Binder swaps against a Campylobacterales lipoprotein

The target is the ABC-type transport auxiliary lipoprotein component domain-containing protein from Campylobacterales.

Target sequence: MQSILSKSTPLTLLLLSLLMTGCSTKSYYTLGDTSNIHADANYTQSIAVEKVDIPKYLKDTTLVKQITPYQVIMIKDAHWLTPMQKRLTNVLISYLQQSLNNPNVYLYPWESNIKTTQYKVSLKITKFIAYKKEVILESSYQITNLQSKKHQTKLFSTSIPTKENTESMMESMEKAYFQLANEIKKEIIKATP

Starting minibinder sequence: DEEASGEYTDEDWDLQDKLEREHKRRKRARGDDGPNTEEDDDELRKEFLKQRRERLRRERRRQ

Structure prediction before any mutation:
């Protein structure tokens, strides 16, 4: 009795202690509600959007922030509500649908009618993180004319002030992403002859 | 045309992810490690639409 049970008793008490001290509240965050985005153009051609290419740290379920030029840390008990690649892709699609008054914005290549789709949008996010009281977004995007096969690649970066709390960080990330989505919208309109 | 105009769902997203992984695996197996071409994308789209159509037919039969 003493050899096995006495050796397992400290482990059992440790596990119970971890359960009692592990009563922490996890928070789940999202961004990019487009329900209040109003159309400022009427664009009738179909647009295909590729899945947004995101940095590895946005693929993690735990939120992160940058604390030095060389160090990123996880924010305790803060998680993305949904996978960020899916969320950012769907937000971009919805933003373009709403702002262009155009329901024919689709996920490439899966939903769109390729023969009638005018443009493909490819977005690569290279930085999207809070650092020193601001959210930094760095990206490149490509607009491909699917009929002519010509394309152009543009860089976009912005920084938005943020407070030190996670909710303010979400608001600033959303604002940065909407600025990027708006720039992509403007370039699509300009590319149209 | 109705098949192309349906709402894009989480099931559609998961199907796309599955088909992309399978396609990438097949490309690597034959020594092709490059990015997708238009032929690759068209093949993926056709397979996606085929499987989505079959799923929707199964769902209608269950109703």
């Amino acid at each position: 009795m003493q050899s096995i049970l006495s050796k397992s008793t400290p482990l059992t008490l440790l596990l119970l202690s971890l359960l009692m001290t592990g009563c922490s509240t996890k928070s789940y965050y999202t961004l990019g509600d487009t329900s209040n985005i109003h159309a400022d153009a009427n664009y009738t051609q179909s647009i295909a959007v590729e899945k947004v290419d995101i940095p590895k740290y946005l693929k993690d379920t735990t939120l992160v922030k940058q604390i030095t030029p060389y160090q990123v840390i996880m924010i305790k008990d803060a998680h993305w509500l949904t996978p960020m690649q899916k969320r950012l892709t769907n937000v971009l699609i919805s933003y373009l649908q709403q702002s262009l008054n155009n329901p024919n914005v689709y996920l490439y290549p899966w939903e769109s009618n390729i023969k009638t789709t005018q443009y493909k949008v490819s977005l690569k996010i290279t930085k999207f993180i809070a650092y020193k009281k601001e959210v930094i977004l760095e990206s490149s995007y490509q607009i491909t004319n699917l009929q002519s096969k010509k394309h152009q690649t543009k860089l976009f970066s912005t920084s938005i002030p943020t407070k030190e709390n996670t909710e303010s960080m979400m608001e600033s990330m959303e604002k940065a992403y909407f600025q990027l989505a708006n720039e992509i919208k403007k370039e699509i309109i300009k590319a149209t002859p | 045309d109705e098949e192309a105009s349906g709402e894009y769902t989480d099931e559609d997203w998961d199907l796309q992810d599955k088909l992309e992984r399978e396609h990438k695996r097949r490309k690597r197996a034959r020594g092709d490690d490059g990015p997708n071409t238009e032929e690759d994308d068209d093949e993926l789209r056709k397979e996606f639409l085929k499987q989505r159509r079959e799923r929707l037919r199964r769902e209608r039969r269950r109703q």

All structures and binding effects described here are computed predictions, not laboratory measurements.

Trial 1. Problem: The starting binder is the first template, meaning the best design so far. What does the swap Asp17→Trp do in its first helix? Solution: It is predicted to weaken binding and is dropped. Asp17 forms a salt bridge with target Lys51, which a neutral indole cannot make. That loss may matter, but the variant has no reliable pose to inspect.

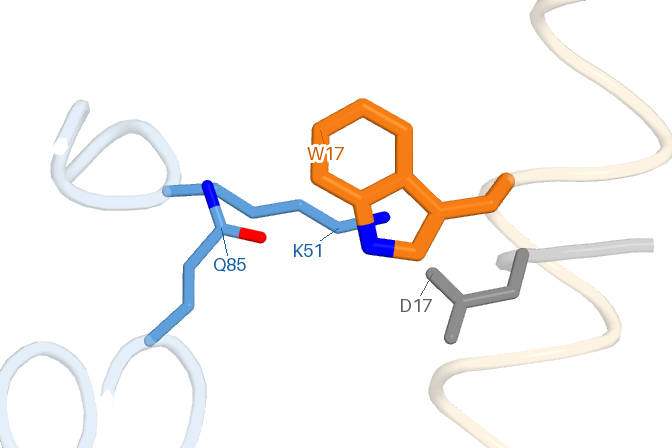
Asp17→Trp, with the old side chain in gray, the new in orange, and target Lys51 and Gln85 in blue. Throughout, dashed lines are the polar contacts of just the one model drawn; only those that persist from model to model count as bonds in the text.

Trial 2. Problem: How do Glu20→Phe in helix 1 and Arg45→Ile in helix 2 fare together? Solution: The pair is predicted to weaken binding, so the template stands. Glu20 pairs with target Lys51, and Arg45 rests against target Pro109. The variant's placement is uncertain, and neither swap can be blamed alone.

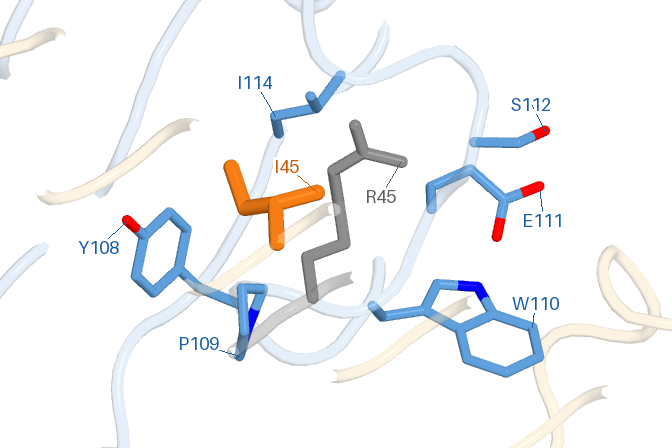
Arg45→Ile beside target Tyr108, Pro109 and Trp110.

Trial 3. Problem: What follows from Ala4→Val in the binder's N-terminal loop? Solution: Predicted binding is about the same, and Ala4 stays. Alanine only grazes target Glu111, suggesting little is at stake, although the valine variant cannot be placed confidently.

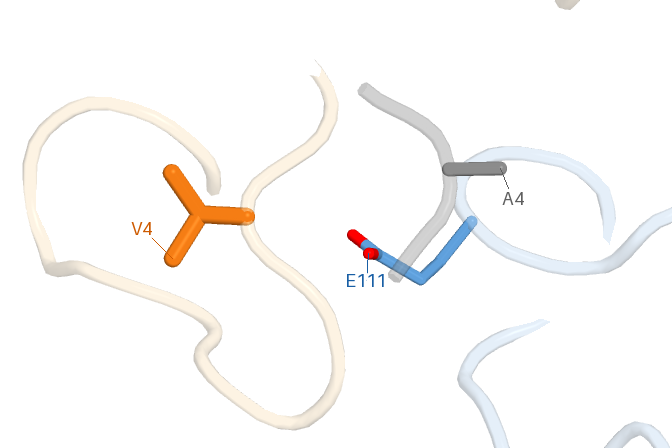
Ala4→Val near target Glu111, with the variant laid onto the earlier pose.

Trial 4. Problem: What happens with Asp17→Tyr plus Leu49→Ile in helix 2? Solution: Modelled binding hardly changes, and neither is kept. Tyr17 gives up the salt bridge but lies against target Lys51 and hydrogen-bonds to target Gln85. Position 49 trades a glancing touch on target Trp110 for packing against Ser112, and the binder's loop gains contacts. These gains may offset the lost charge pair.

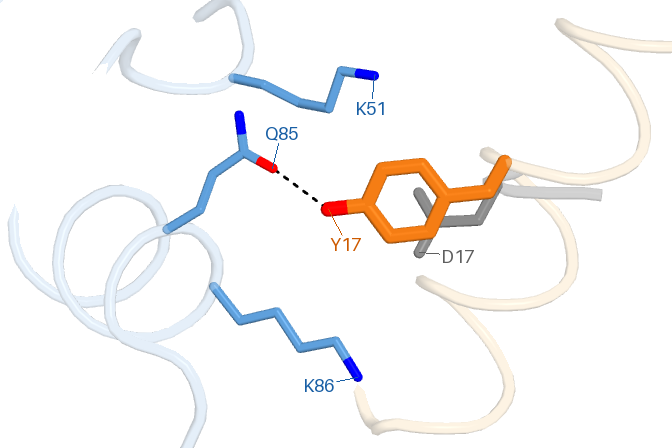
Asp17→Tyr among target Lys51, Gln85 and Lys86.

Trial 5. Problem: Does Arg52→Lys in helix 2 alter binding? Solution: The prediction is essentially unchanged, so Arg52 remains. Both side chains are positive, and neither holds a lasting contact with the target.

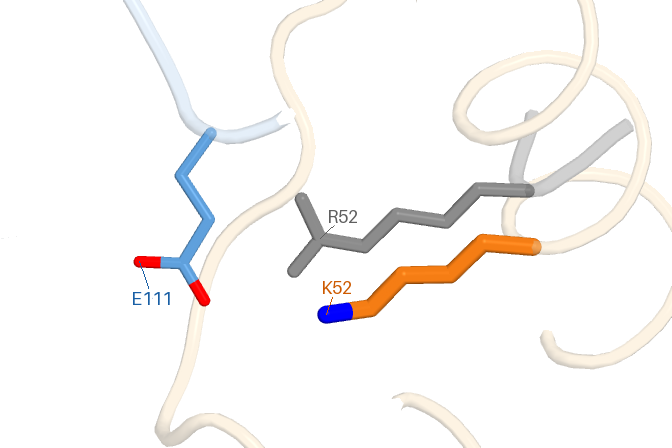
Arg52→Lys with target Glu111.

Trial 6. Problem: Phe48→Tyr adds a hydroxyl in helix 2. What results? Solution: The swap is predicted to strengthen binding and enters the template. Both rings sit against target Trp110, but the binder shifts and its Tyr8 gains a hydrogen bond to target Glu111. The benefit may come from this repositioning, since the added hydroxyl shows no partner here.

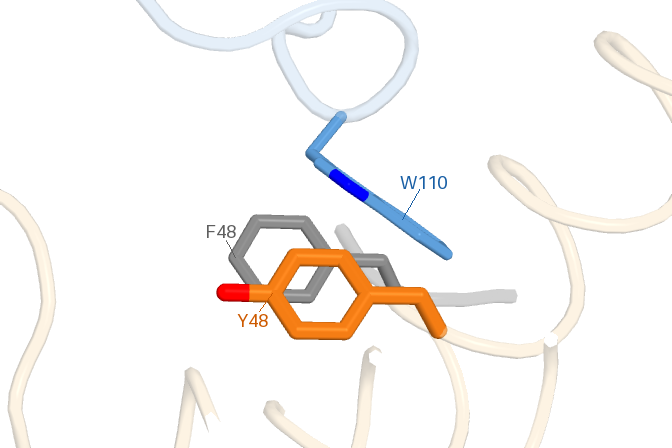
Phe48→Tyr beside target Trp110.

Trial 7. Problem: What is the effect of Tyr8→Met in the binder's loop? Solution: Binding is predicted to strengthen, and Met8 is carried forward. It keeps tyrosine's contact with target Leu107 but loses the hydrogen bond to Glu111. As the pose moves, binder Glu20 and Leu49 also release target Lys51 and Ser112, respectively. The contacts do not explain the gain.

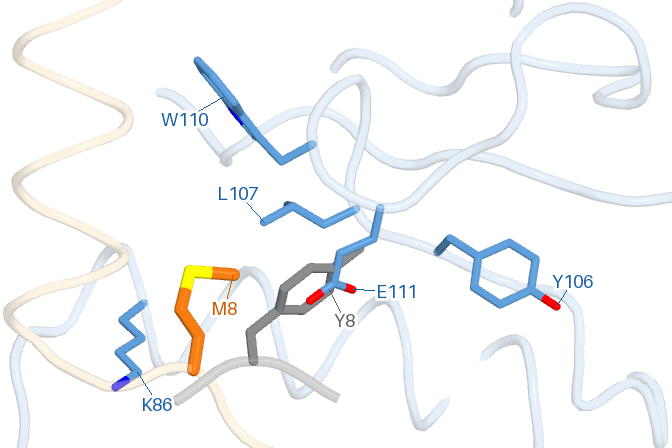
Tyr8→Met near target Leu107, Trp110 and Glu111.

Trial 8. Problem: How does the template respond to Asp17→Glu with Glu38→Tyr in helix 2? Solution: Together they are predicted to strengthen binding, and both are adopted. Glu17 preserves the salt bridge to target Lys51. Position 38 exchanges a salt bridge with target Lys149 for packing against Ile114, Leu146 and Lys149, a largely nonpolar patch that plausibly suits a ring. This trial cannot divide the credit.

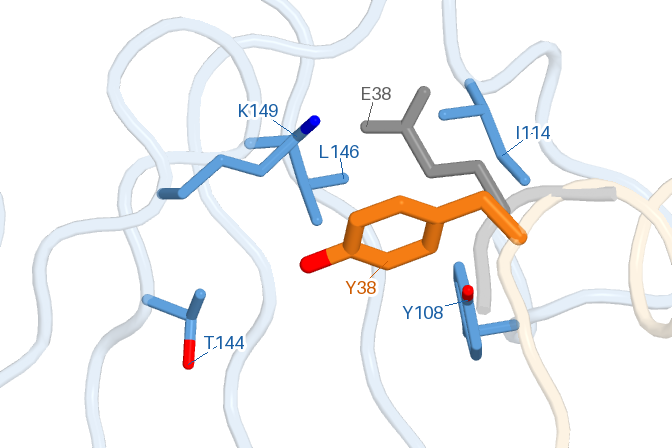
Glu38→Tyr with target Ile114, Leu146 and Lys149.

Trial 9. Problem: Glu7→Gln removes a charge from the binder's loop. What follows? Solution: Predicted binding stays level, and the template keeps Glu7. Neither residue engages the target steadily, which probably explains the indifference.

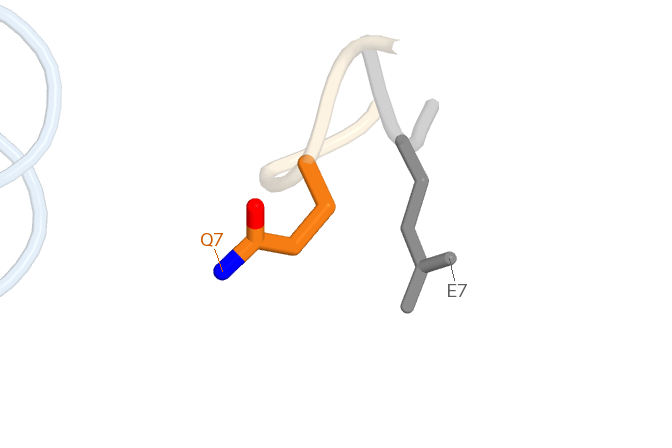
Glu7→Gln, with no target residue close enough to draw.

Trial 10. Problem: What do Glu17→Met and, in helix 2, Asp41→Glu do together? Solution: They are predicted to weaken binding greatly and are discarded. Met17 merely brushes target Lys51, where glutamate makes a salt bridge. Glu41 retains aspartate's hydrogen bond to target Tyr108 and its packing against Tyr108 and Pro109, and adds Ile114. The lost charge pair is the likelier cause, though the longer acid may also fit poorly.

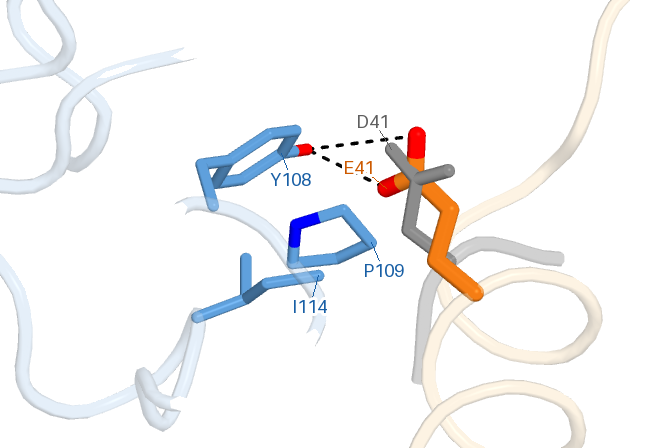
Asp41→Glu beside target Tyr108, Pro109 and Ile114.

Trial 11. Problem: What comes of Asp10→Tyr in helix 1 combined with Tyr48→Met? Solution: A large weakening of binding is predicted, so neither stays. Tyr10 lies against target Thr82 and Lys86 but forfeits aspartate's salt bridge to that lysine. Met48 still meets target Trp110 and adds Pro109, but offers no ring. The binder moves, and its Leu19 and Glu20 leave Trp110 while its Met8 and Asp12 arrive there. Either swap could be responsible.

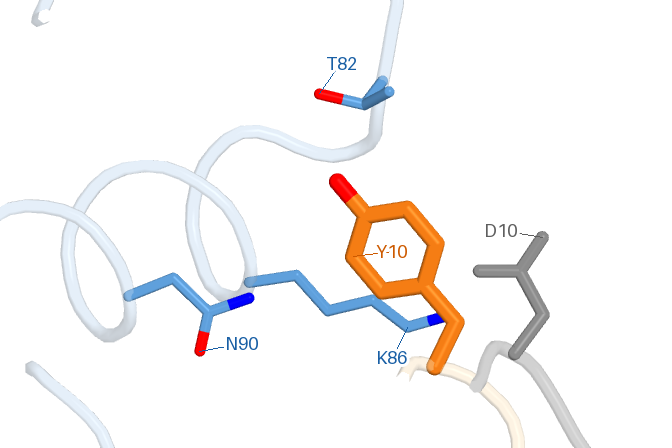
Asp10→Tyr among target Thr82, Lys86 and Asn90.

Trial 12. Problem: How does helix 2 take Tyr38→Leu and Tyr48→Phe? Solution: This combination is predicted to weaken binding, and both tyrosines remain. Leu38 reaches target Ile114 but loses Leu146 and Lys149, while Phe48 still contacts target Trp110. Thinner coverage of the patch may hurt, and trial 6 suggests the missing hydroxyl at 48 does too.

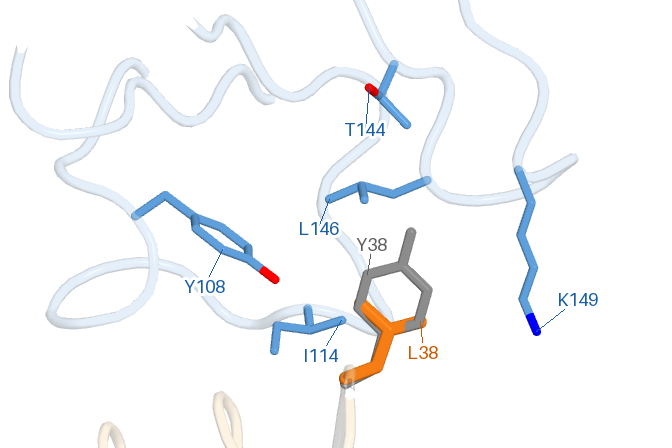
Tyr38→Leu near target Ile114, Leu146 and Lys149.

Trial 13. Problem: What happens when helix 1 receives Gln16→Met and Glu20→Asp? Solution: The swaps are predicted to strengthen binding and join the template. Met16 loses glutamine's hydrogen bond to target Lys51, still packs against Lys51 and Trp110, and adds Leu107. Asp20 stays against target Trp110 and gains a salt bridge to Lys51. Nonpolar packing and charge pairing may both help, even though binder Asp12 now sits near the like-charged target Glu111.

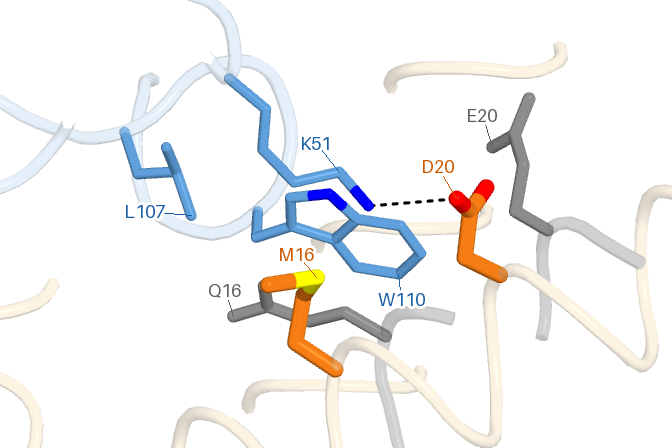
Gln16→Met and Glu20→Asp with target Lys51, Leu107 and Trp110.

Trial 14. Problem: Tyr48→Thr and Arg52→Tyr move a tyrosine one turn along helix 2. With what result? Solution: Binding is predicted to weaken sharply, leaving the template as it is. Tyr48 contacts target Trp110 and hydrogen-bonds to Glu111, which binder Arg52 only skims. Threonine is probably too short to stand in, but no dependable pose confirms this.

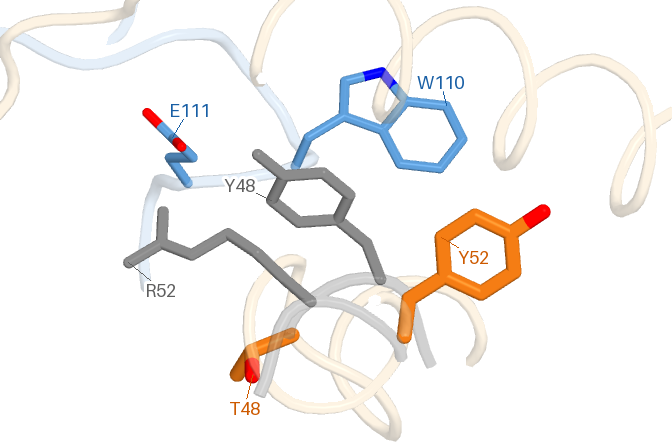
Tyr48→Thr and Arg52→Tyr near target Trp110 and Glu111, with the variant laid onto the earlier pose.

Trial 15. Problem: What does Glu17→Asp do alone? Solution: Shortening the acid is predicted to weaken binding, so Glu17 is retained. The salt bridge to target Lys51 survives, while binder Leu44 loses target Pro109 and binder Trp13 gains target Leu107. Glutamate's extra reach may let the charges pair with the helices better seated.

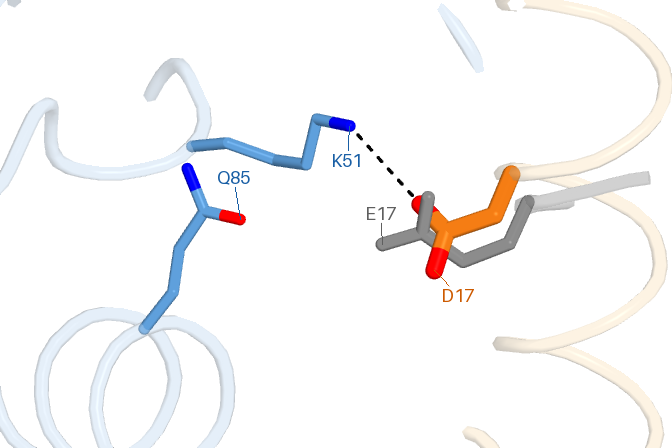
Glu17→Asp beside target Lys51 and Gln85.

Trial 16. Problem: How does Ala4→His fare in the binder's loop? Solution: Little change in binding is predicted, and the swap is set aside. Alanine now rests against target Glu111, whereas histidine scarcely meets it, suggesting that this contact contributes little.

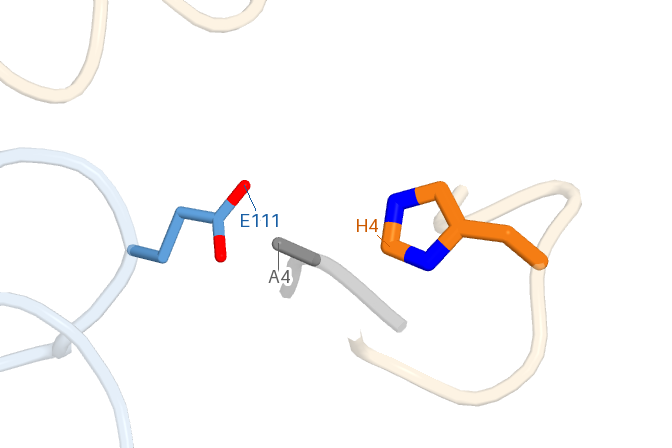
Ala4→His near target Glu111, with the old binder laid onto the new pose.

Trial 17. Problem: What results from Met16→Val with Tyr48→Leu? Solution: The pair is predicted to weaken binding severely and is not kept. Both positions still touch target Trp110, but Val16 loses target Lys51 and Leu107, and Leu48 loses the packing and hydrogen bond with target Glu111. The smaller side chains seem unable to span these neighbors, though their separate costs are unknown.

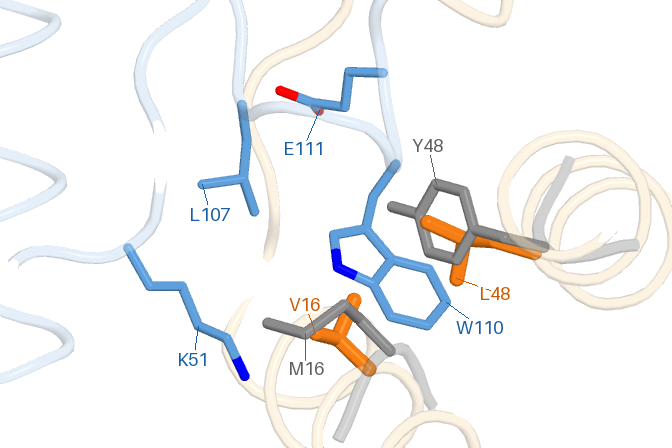
Met16→Val and Tyr48→Leu with target Lys51, Leu107, Trp110 and Glu111.

The best design overall is the template from trial 13, carrying Tyr8→Met, Gln16→Met, Asp17→Glu, Glu20→Asp, Glu38→Tyr and Phe48→Tyr. It is predicted to bind far more strongly than the start, with a confidently modelled interface.

Final sequence: DEEASGEMTDEDWDLMEKLDREHKRRKRARGDDGPNTYEDDDELRKEYLKQRRERLRRERRRQ

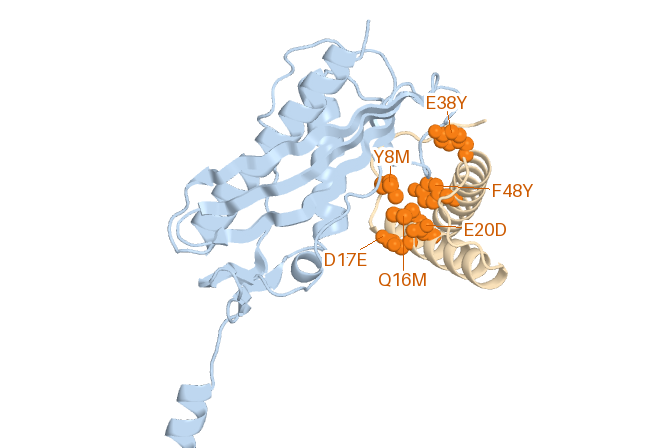
The final complex, with the target pale blue, the binder pale orange, and side chains that differ from the start as orange spheres.

The predictions favor a binder that surrounds the target's Leu107 to Glu111 stretch with nonpolar and aromatic side chains. Methionines at binder positions 8 and 16 cover Leu107, while binder Met16, Leu19, Leu44, Arg45 and Tyr48 gather around Trp110. Tyrosine is preferred at 48, where it also hydrogen-bonds to target Glu111, and binder Asp41 hydrogen-bonds to target Tyr108.

Around this core, they favor acids facing target lysines: Asp10 for Lys86, and Glu17 and Asp20 for Lys51, with glutamate ahead of aspartate at 17. Broad rings cover the flanks, with binder Trp13 on target Lys51, Lys86 and Thr89, and binder Tyr38 on target Ile114, Leu146 and Lys149. The preferences at 10, 16, 20, 38 and 41 rest on paired swaps, and Trp13 is never varied.

The predictions argue against removing the ring at 48, shrinking 16 or 38, or neutralizing the lysine-facing acids without compensating contacts. The single swaps tried at peripheral positions 4, 7 and 52 make little difference.